The surface covered by the binder had two parts: a helix and loop near the target's N-terminus, rich in basic residues but studded with leucines, and a strand running into a long loop with several hydrophobic side chains. The target was a DUF6385 domain-containing protein from Paenibacillus, possibly just one domain of it, and the binder was a three-helix miniprotein of 66 residues. Every structure and outcome described here was computed, and none was measured.

Target sequence: MSKKTRHCLRKGRSCLPPRCKKNGESKKPCGSNRKPASPFFSEQVFADISTTDDFIALPPQDTSNKSVYSYAVVNKGSEPVLAQVEIGPNGRDYTIDVEEVVPTGATAVVVPARFQRFTRLLVRSLNVGKPTGVTVYFQSQRAR

Starting binder sequence: DNYDQMVEFYFQNFLRANKKEVDRLLDSGPSDEKLKRELLKMIDEFYKNPEAKMYAAEGLERVFAQ

Folding the sequences together gives this model.
Amino acid sequence: MSKKTRHCLRKGRSCLPPRCKKNGESKKPCGSNRKPASPFFSEQVFADISTTDDFIALPPQDTSNKSVYSYAVVNKGSEPVLAQVEIGPNGRDYTIDVEEVVPTGATAVVVPARFQRFTRLLVRSLNVGKPTGVTVYFQSQRAR
Amino acid sequence: DNYDQMVEFYFQNFLRANKKEVDRLLDSGPSDEKLKRELLKMIDEFYKNPEAKMYAAEGLERVFAQ
């Protein structure tokens, strides 16, 4: 356990086990969903993101039940950030849709221009070796 | 699924942003108890947003539970 744990901490890759396991002793349902109707407005916030020189992809958004949606990128850090929206049909294959530079102190609203079921935001430092911290909002309205 | 994606995202964001400090802590050879305690402290200092702290802390719990 200790060696596997330390390896995951050093590598920083996708090393986390899922919360639930399909087989085995855990009967905690993944996707148990006795719930009321979804709210009209939904928001997901990605706070305190540190940029690197390579694109970091945020978790994808399934837009199949959303009538409108957009990203806001808030750059309160000291360096500019490049924000890129990708779209794709299946959550794995993507194409670039729109791209915008967000200067220090600015907030940019970046809106997917073309519809595909899945969209994701990617961010990187605009300039090599000049990271910044950003907060990203994904806001949406449910389709009727 | 979104919960697991958020846990993964914030835990990796923490490790990426603090790689040098995490590597230095690992190199010092701490017990598992000390390692977890120090990393939790680092997570709480790194994130200002309470939800980000919660997600990253859950990632840490999962790594030590495996």

The binder's first helix spanned both parts, with F9 against target F46, I49, L58 and P59, and D23 and D27 forming salt bridges to target R10. Each mutant was compared with the baseline, the best design up to that point. All mutations were in the binder.

The first mutant was A17L+L35N. Binder A17 had grazed target S50, while L35, in the second helix, lay against target R6 and L9. The pair scored below the baseline, and no reliable pose emerged. A polar amide may have suited the leucine's hydrophobic niche poorly, or position 17 may have lacked room.

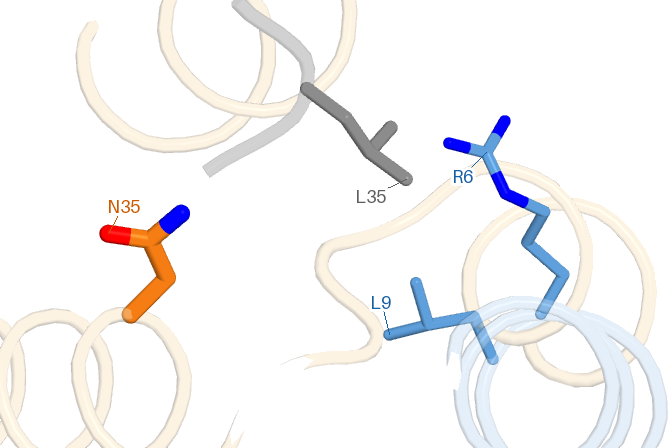
L35N, laid onto the earlier design's pose near target R6 and L9, with the old side chain gray, the new one orange and target residues blue. Here and below, any dashes link polar atoms that lie close in one sampled model; only those that persist from model to model count as bonds in the text.

N13W+L39M replaced an asparagine hydrogen-bonded to the backbone of target D48 and S50, and a leucine touching target L9. The mutant scored level with the baseline, which stayed. Tryptophan rested on target T52 and I56, and methionine kept the leucine's contact. New nonpolar surface perhaps made up for the lost hydrogen bonds.

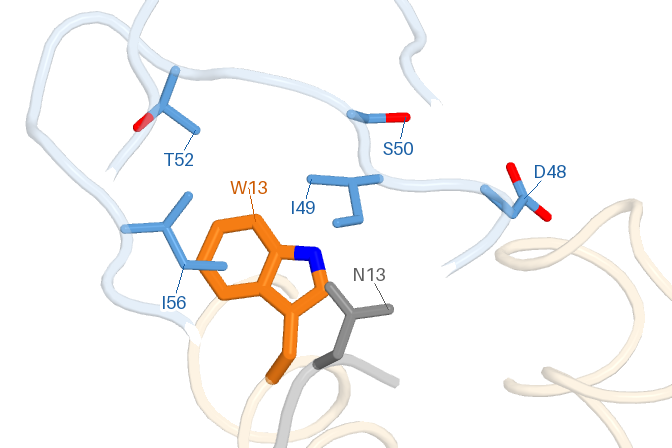
N13W beside target D48, I49, S50, T52 and I56.

E8M removed a glutamate that hydrogen-bonded to target S14. It was expected to hurt binding, and the binder could not be placed with confidence. Methionine cannot match a carboxylate as an acceptor, so the polar link probably mattered.

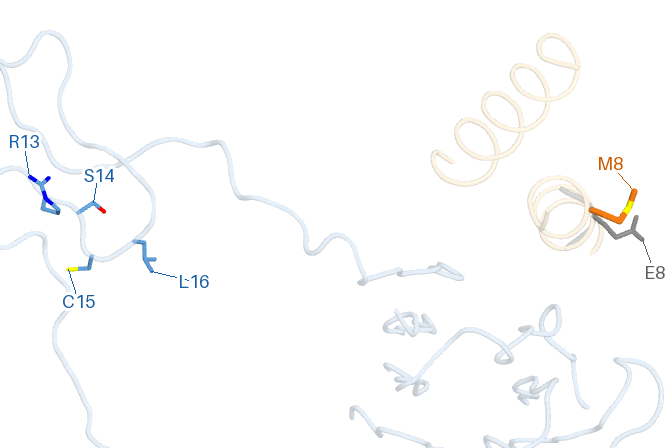
E8M beside target R13, S14, C15 and L16.

In N2T+V63A, binder N2 had no consistent partner, whereas V63, in the third helix, touched target T5, L9 and L16 and made a backbone hydrogen bond to T5. This mutant scored far above the baseline and replaced it. Alanine kept only the backbone bond, and threonine brushed target Q44. Binder F9, Y10 and N49 gained contacts with target I56, A47 and D48, respectively, although Y10 and N13 each lost a hydrogen bond. A smaller side chain may have let the binder settle differently, but neither mutation was tested alone.

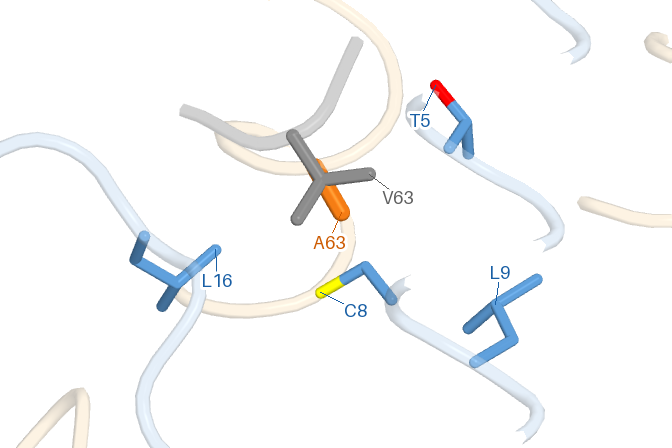
V63A beside target T5, C8, L9 and L16.

Q5M altered a glutamine resting on target P59. It was expected to hurt greatly. Methionine still reached the proline; farther away, binder F11 lost target L9, and binder D32 exchanged a hydrogen bond to target S2 for contact with M1. These small shifts did not explain so large a drop.

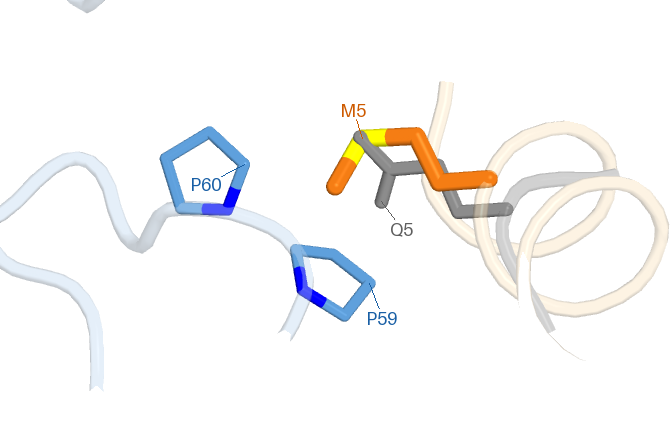
Q5M beside target P59 and P60.

D4L+L60E changed an aspartate lying against target R19 and a leucine only just within reach of target L9. The result fell far below the baseline, with no dependable pose. Removing an acid from beside an arginine could have been costly, as could placing a charge near a leucine.

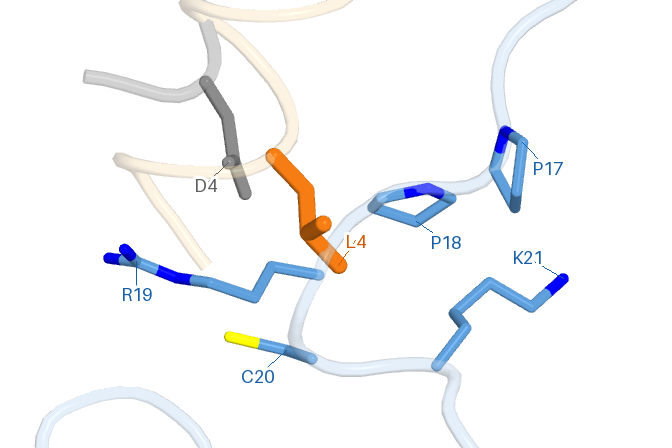
D4L, laid onto the earlier design's pose, near target P17, P18, R19, C20 and K21.

Next came N13R+G59P. Binder N13 now touched target S50 and I56 and bonded to the S50 backbone, and binder G59 skimmed target L16. The mutant scored far below the baseline, and its placement was uncertain. Proline lacks the amide hydrogen that a helix needs and may have distorted the third helix. Size alone was an unlikely fault at position 13, where tryptophan had been accommodated, but charge remained a possibility.

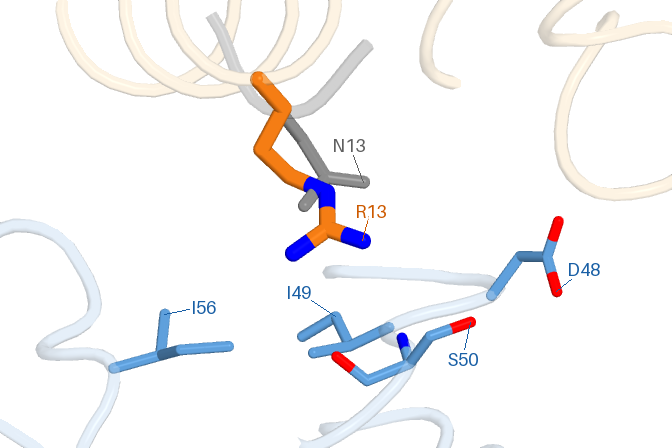
N13R beside target D48, I49, S50 and I56.

E8R+F11V altered two residues touching target L16; the glutamate also bonded to the backbone of target S14, and the phenylalanine reached target L9. Together they were expected to hurt. Arginine lay along target S14 and L16 and bonded to the backbone of L16 and P17, while valine kept only a faint contact with S14. The new bonds may not have offset the lost aromatic packing, or the positive charge may have suited this basic region poorly.

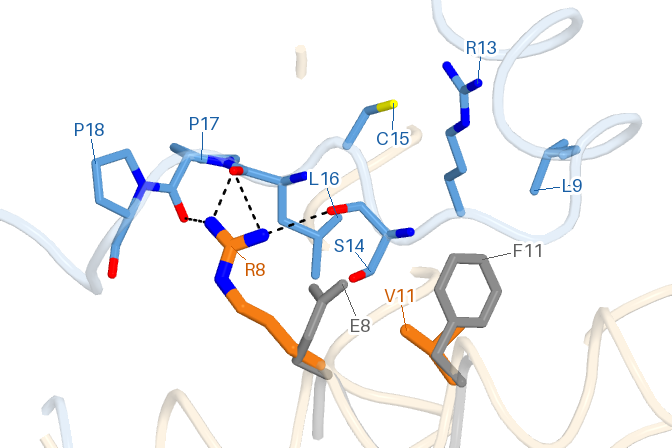
E8R and F11V among target L9 and residues R13 to P18.

E45K reversed the charge of a second-helix residue with no lasting target contact. It scored above the baseline and was carried forward. The lysine made no regular contact either. Binder F11 gained target S14 and binder R16 bonded to the backbone of target G12, while R16 lost target I56 and binder L35 and L39 lost target L9. Any benefit was presumably indirect, and the contacts did not reveal its cause.

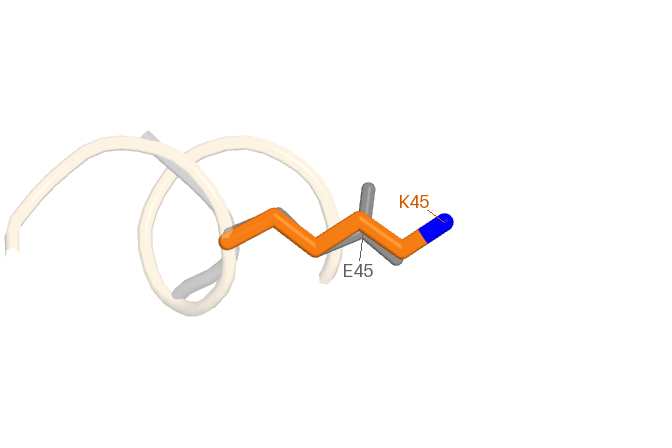
E45K, with no target residue close enough to be drawn.

In R16K+M54R, the original arginine touched target G12 and bonded to the backbone of G12 and F55, and the methionine had no regular partner. The pair scored about even with the baseline and was not kept. Lysine still touched target G12 but made neither bond, and binder R54 stayed off the interface. Those two bonds thus seemed dispensable when a long, basic side chain remained.

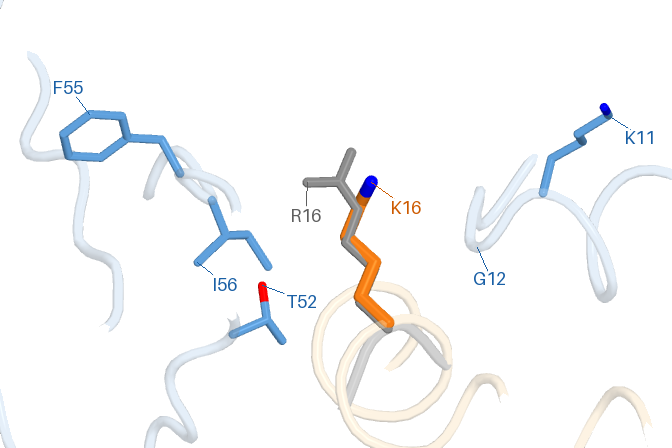
R16K beside target K11, G12, T52, F55 and I56.

Y10W+A17L enlarged a tyrosine that lay on target F46 and A47 and bonded to the A47 backbone, along with an alanine at the edge of target S50 and T52. This was expected to hurt badly, and no convincing complex was predicted. Tryptophan lacks the tyrosine hydroxyl and needs more room, but A17L had also appeared in an earlier mutant that scored poorly, so either could have been responsible.

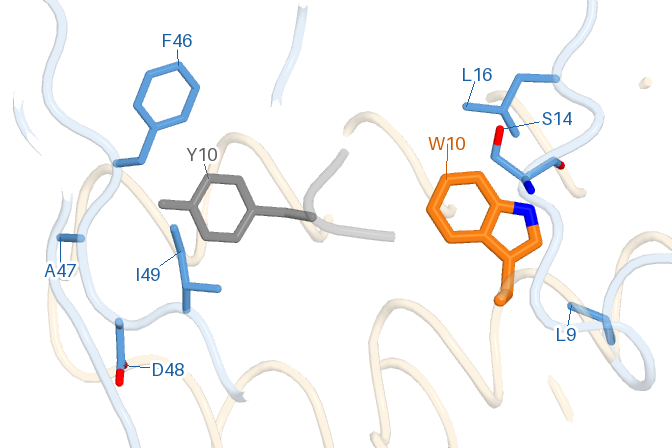
Y10W, laid onto the earlier design's pose, near target L9, S14, L16 and F46 to I49.

F9Y+A52L involved the phenylalanine nestled among target F46, I49, I56, A57, L58 and P59, and an alanine in light contact with target A47 and D48. It scored far below the baseline and left the pose unresolved. A hydroxyl can be costly to bury among nonpolar groups, and leucine may have crowded position 52.

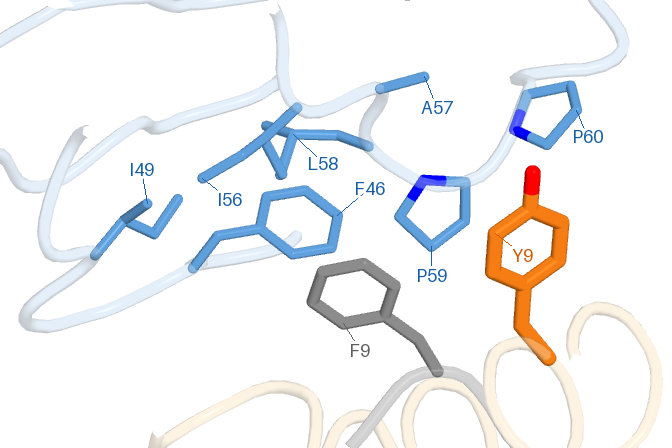
F9Y among target F46, I49 and I56 to P60.

L35M+A52Q changed that same alanine and the leucine now touching target R6. A large loss of affinity was predicted, without a trustworthy pose. Methionine is usually a mild substitute for leucine, which cast some suspicion on the longer side chain at position 52, though this pair could not settle the matter.

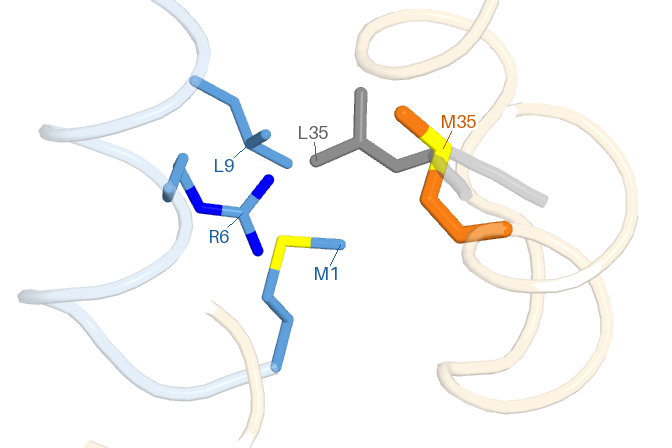
L35M beside target M1, R6 and L9.

R16N+D27W replaced the arginine bonded to target G12 and F55 and the aspartate paired with target R10. The mutant scored below the baseline. Asparagine only brushed target T52, tryptophan hardly met target R10, and binder K19 lost its bond to the R10 backbone. Since lysine had been tolerated at position 16, the likelier causes were the missing salt bridge or asparagine's shorter, uncharged side chain.

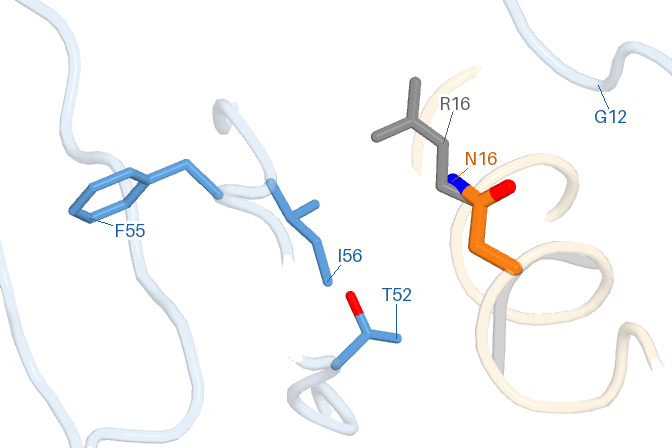
R16N beside target G12, T52, F55 and I56.

L26V shortened a leucine that rested on target R6, L9 and R10. It was expected neither to help nor to hurt, and the baseline stood. Valine kept both arginines and gave up target L9, suggesting that this contact contributed little.

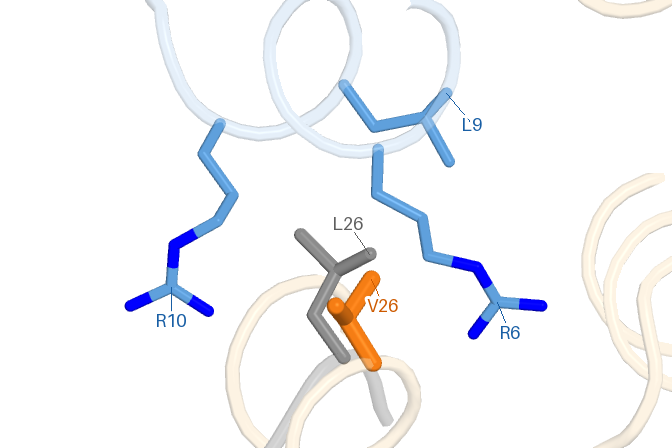
L26V beside target R6, L9 and R10.

L15H+L26A shortened the same leucine further and replaced another that touched target L9 and G12. The pair scored on a par with the baseline and was set aside. Histidine stayed against target G12 and bonded to the backbone of L9 and R10, and alanine made a backbone bond to target R6. Binder F11 moved from target L9, S14 and L16 to G12. Polar contacts may have compensated for the lost packing.

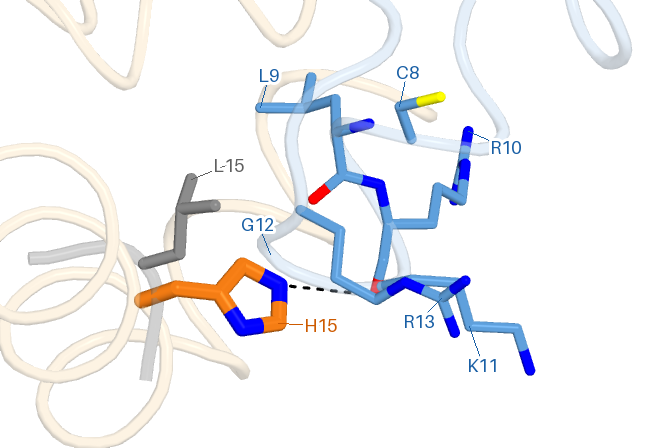
L15H beside target residues C8 to R13.

A52S added a hydroxyl to the alanine bordering target A47 and D48. The mutant scored far below the baseline. Serine touched and hydrogen-bonded to target D48, but binder N13 lost its bond to target S50, and binder F9 and Q12 lost target A57 and I56. Even this small addition may have shifted the first helix. Alongside the leucine and glutamine mutants, it suggested little room at position 52.

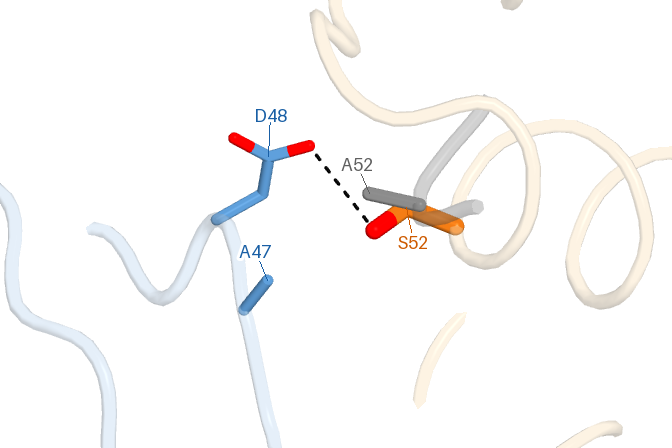
A52S beside target A47 and D48.

N13K+A17H changed the asparagine that bonded to target S50 and touched I56, and the alanine one turn away, near target S50 and T52. It was expected to hurt severely, and no pose could be assigned reliably. Every mutant with a cation at position 13 or more bulk at 17 had fared poorly, though always with a second mutation present.

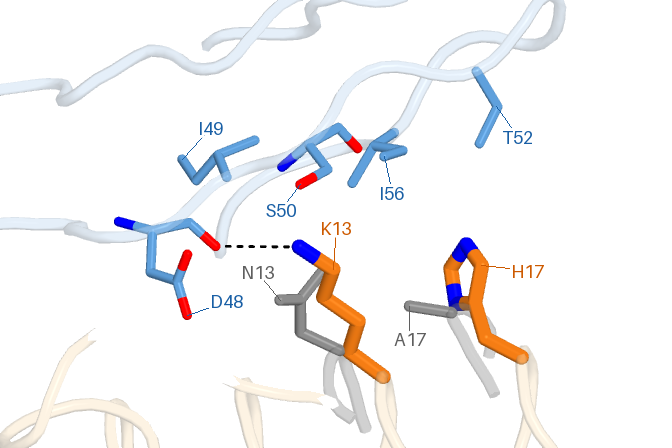
N13K and A17H beside target D48, I49, S50, T52 and I56.

D1S+F46M altered the binder's first residue, which had no settled contact, and a second-helix phenylalanine lying against target S50. The pair was expected to help and became the baseline. Serine grazed target R19, and methionine only lightly touched target S50. These slight contacts did not account for the gain, and neither mutation could be credited alone.

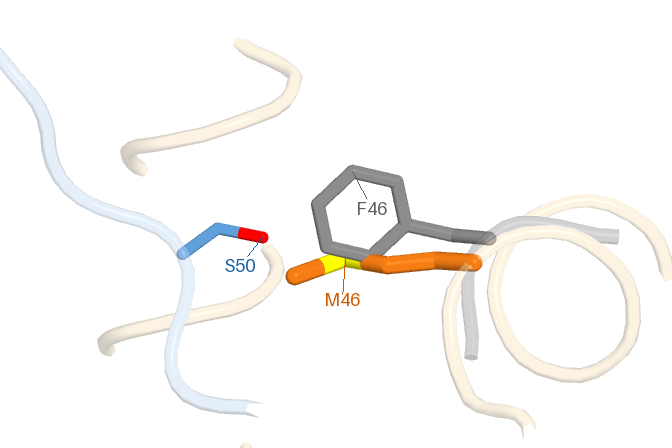
F46M beside target S50.

That mutant was the best design overall. It carried D1S+N2T+E45K+F46M+V63A, scored far above the starting design and had a confidently predicted interface.

Final binder sequence: STYDQMVEFYFQNFLRANKKEVDRLLDSGPSDEKLKRELLKMIDKMYKNPEAKMYAAEGLERAFAQ

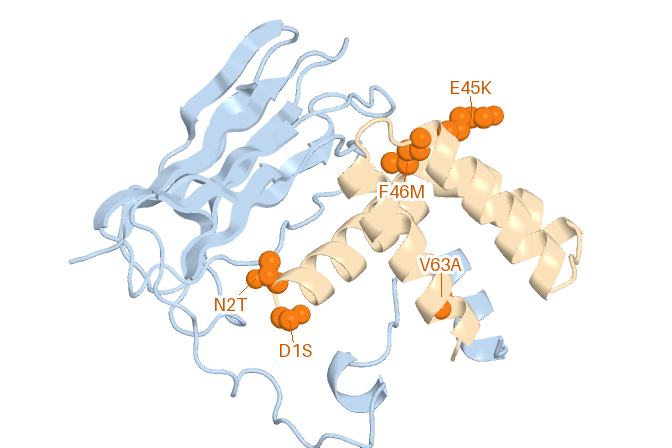
The final complex, with the target pale blue, the binder pale orange and the side chains that differ from the start as orange spheres.

For this target, the predictions favored a first helix with aromatic residues at its center: binder F9 in the hydrophobic patch around target F46, I49 and L58, Y10 on target F46 and A47, and F11 by target L9 and L16. They favored acids facing the arginines, with binder D4 by target R19, D27 by R10 and D32 by R6. Much of this rested on modelled contacts and paired mutations, whereas single mutations supported glutamine at binder position 5 and glutamate at 8 over methionine, alanine at 52 over serine, and lysine at 45 over glutamate.

Elsewhere in the binder, the predictions favored alanine at 17 and 63, an uncharged residue at 13, a long basic one at 16 and leucine at 35, while positions 15 and 26 were forgiving. They argued against extra bulk beside the target's loop from A47 to T52 at binder positions 17 and 52, against proline in the third helix, and against giving up established packing or charge pairs for the sake of a new hydrogen bond.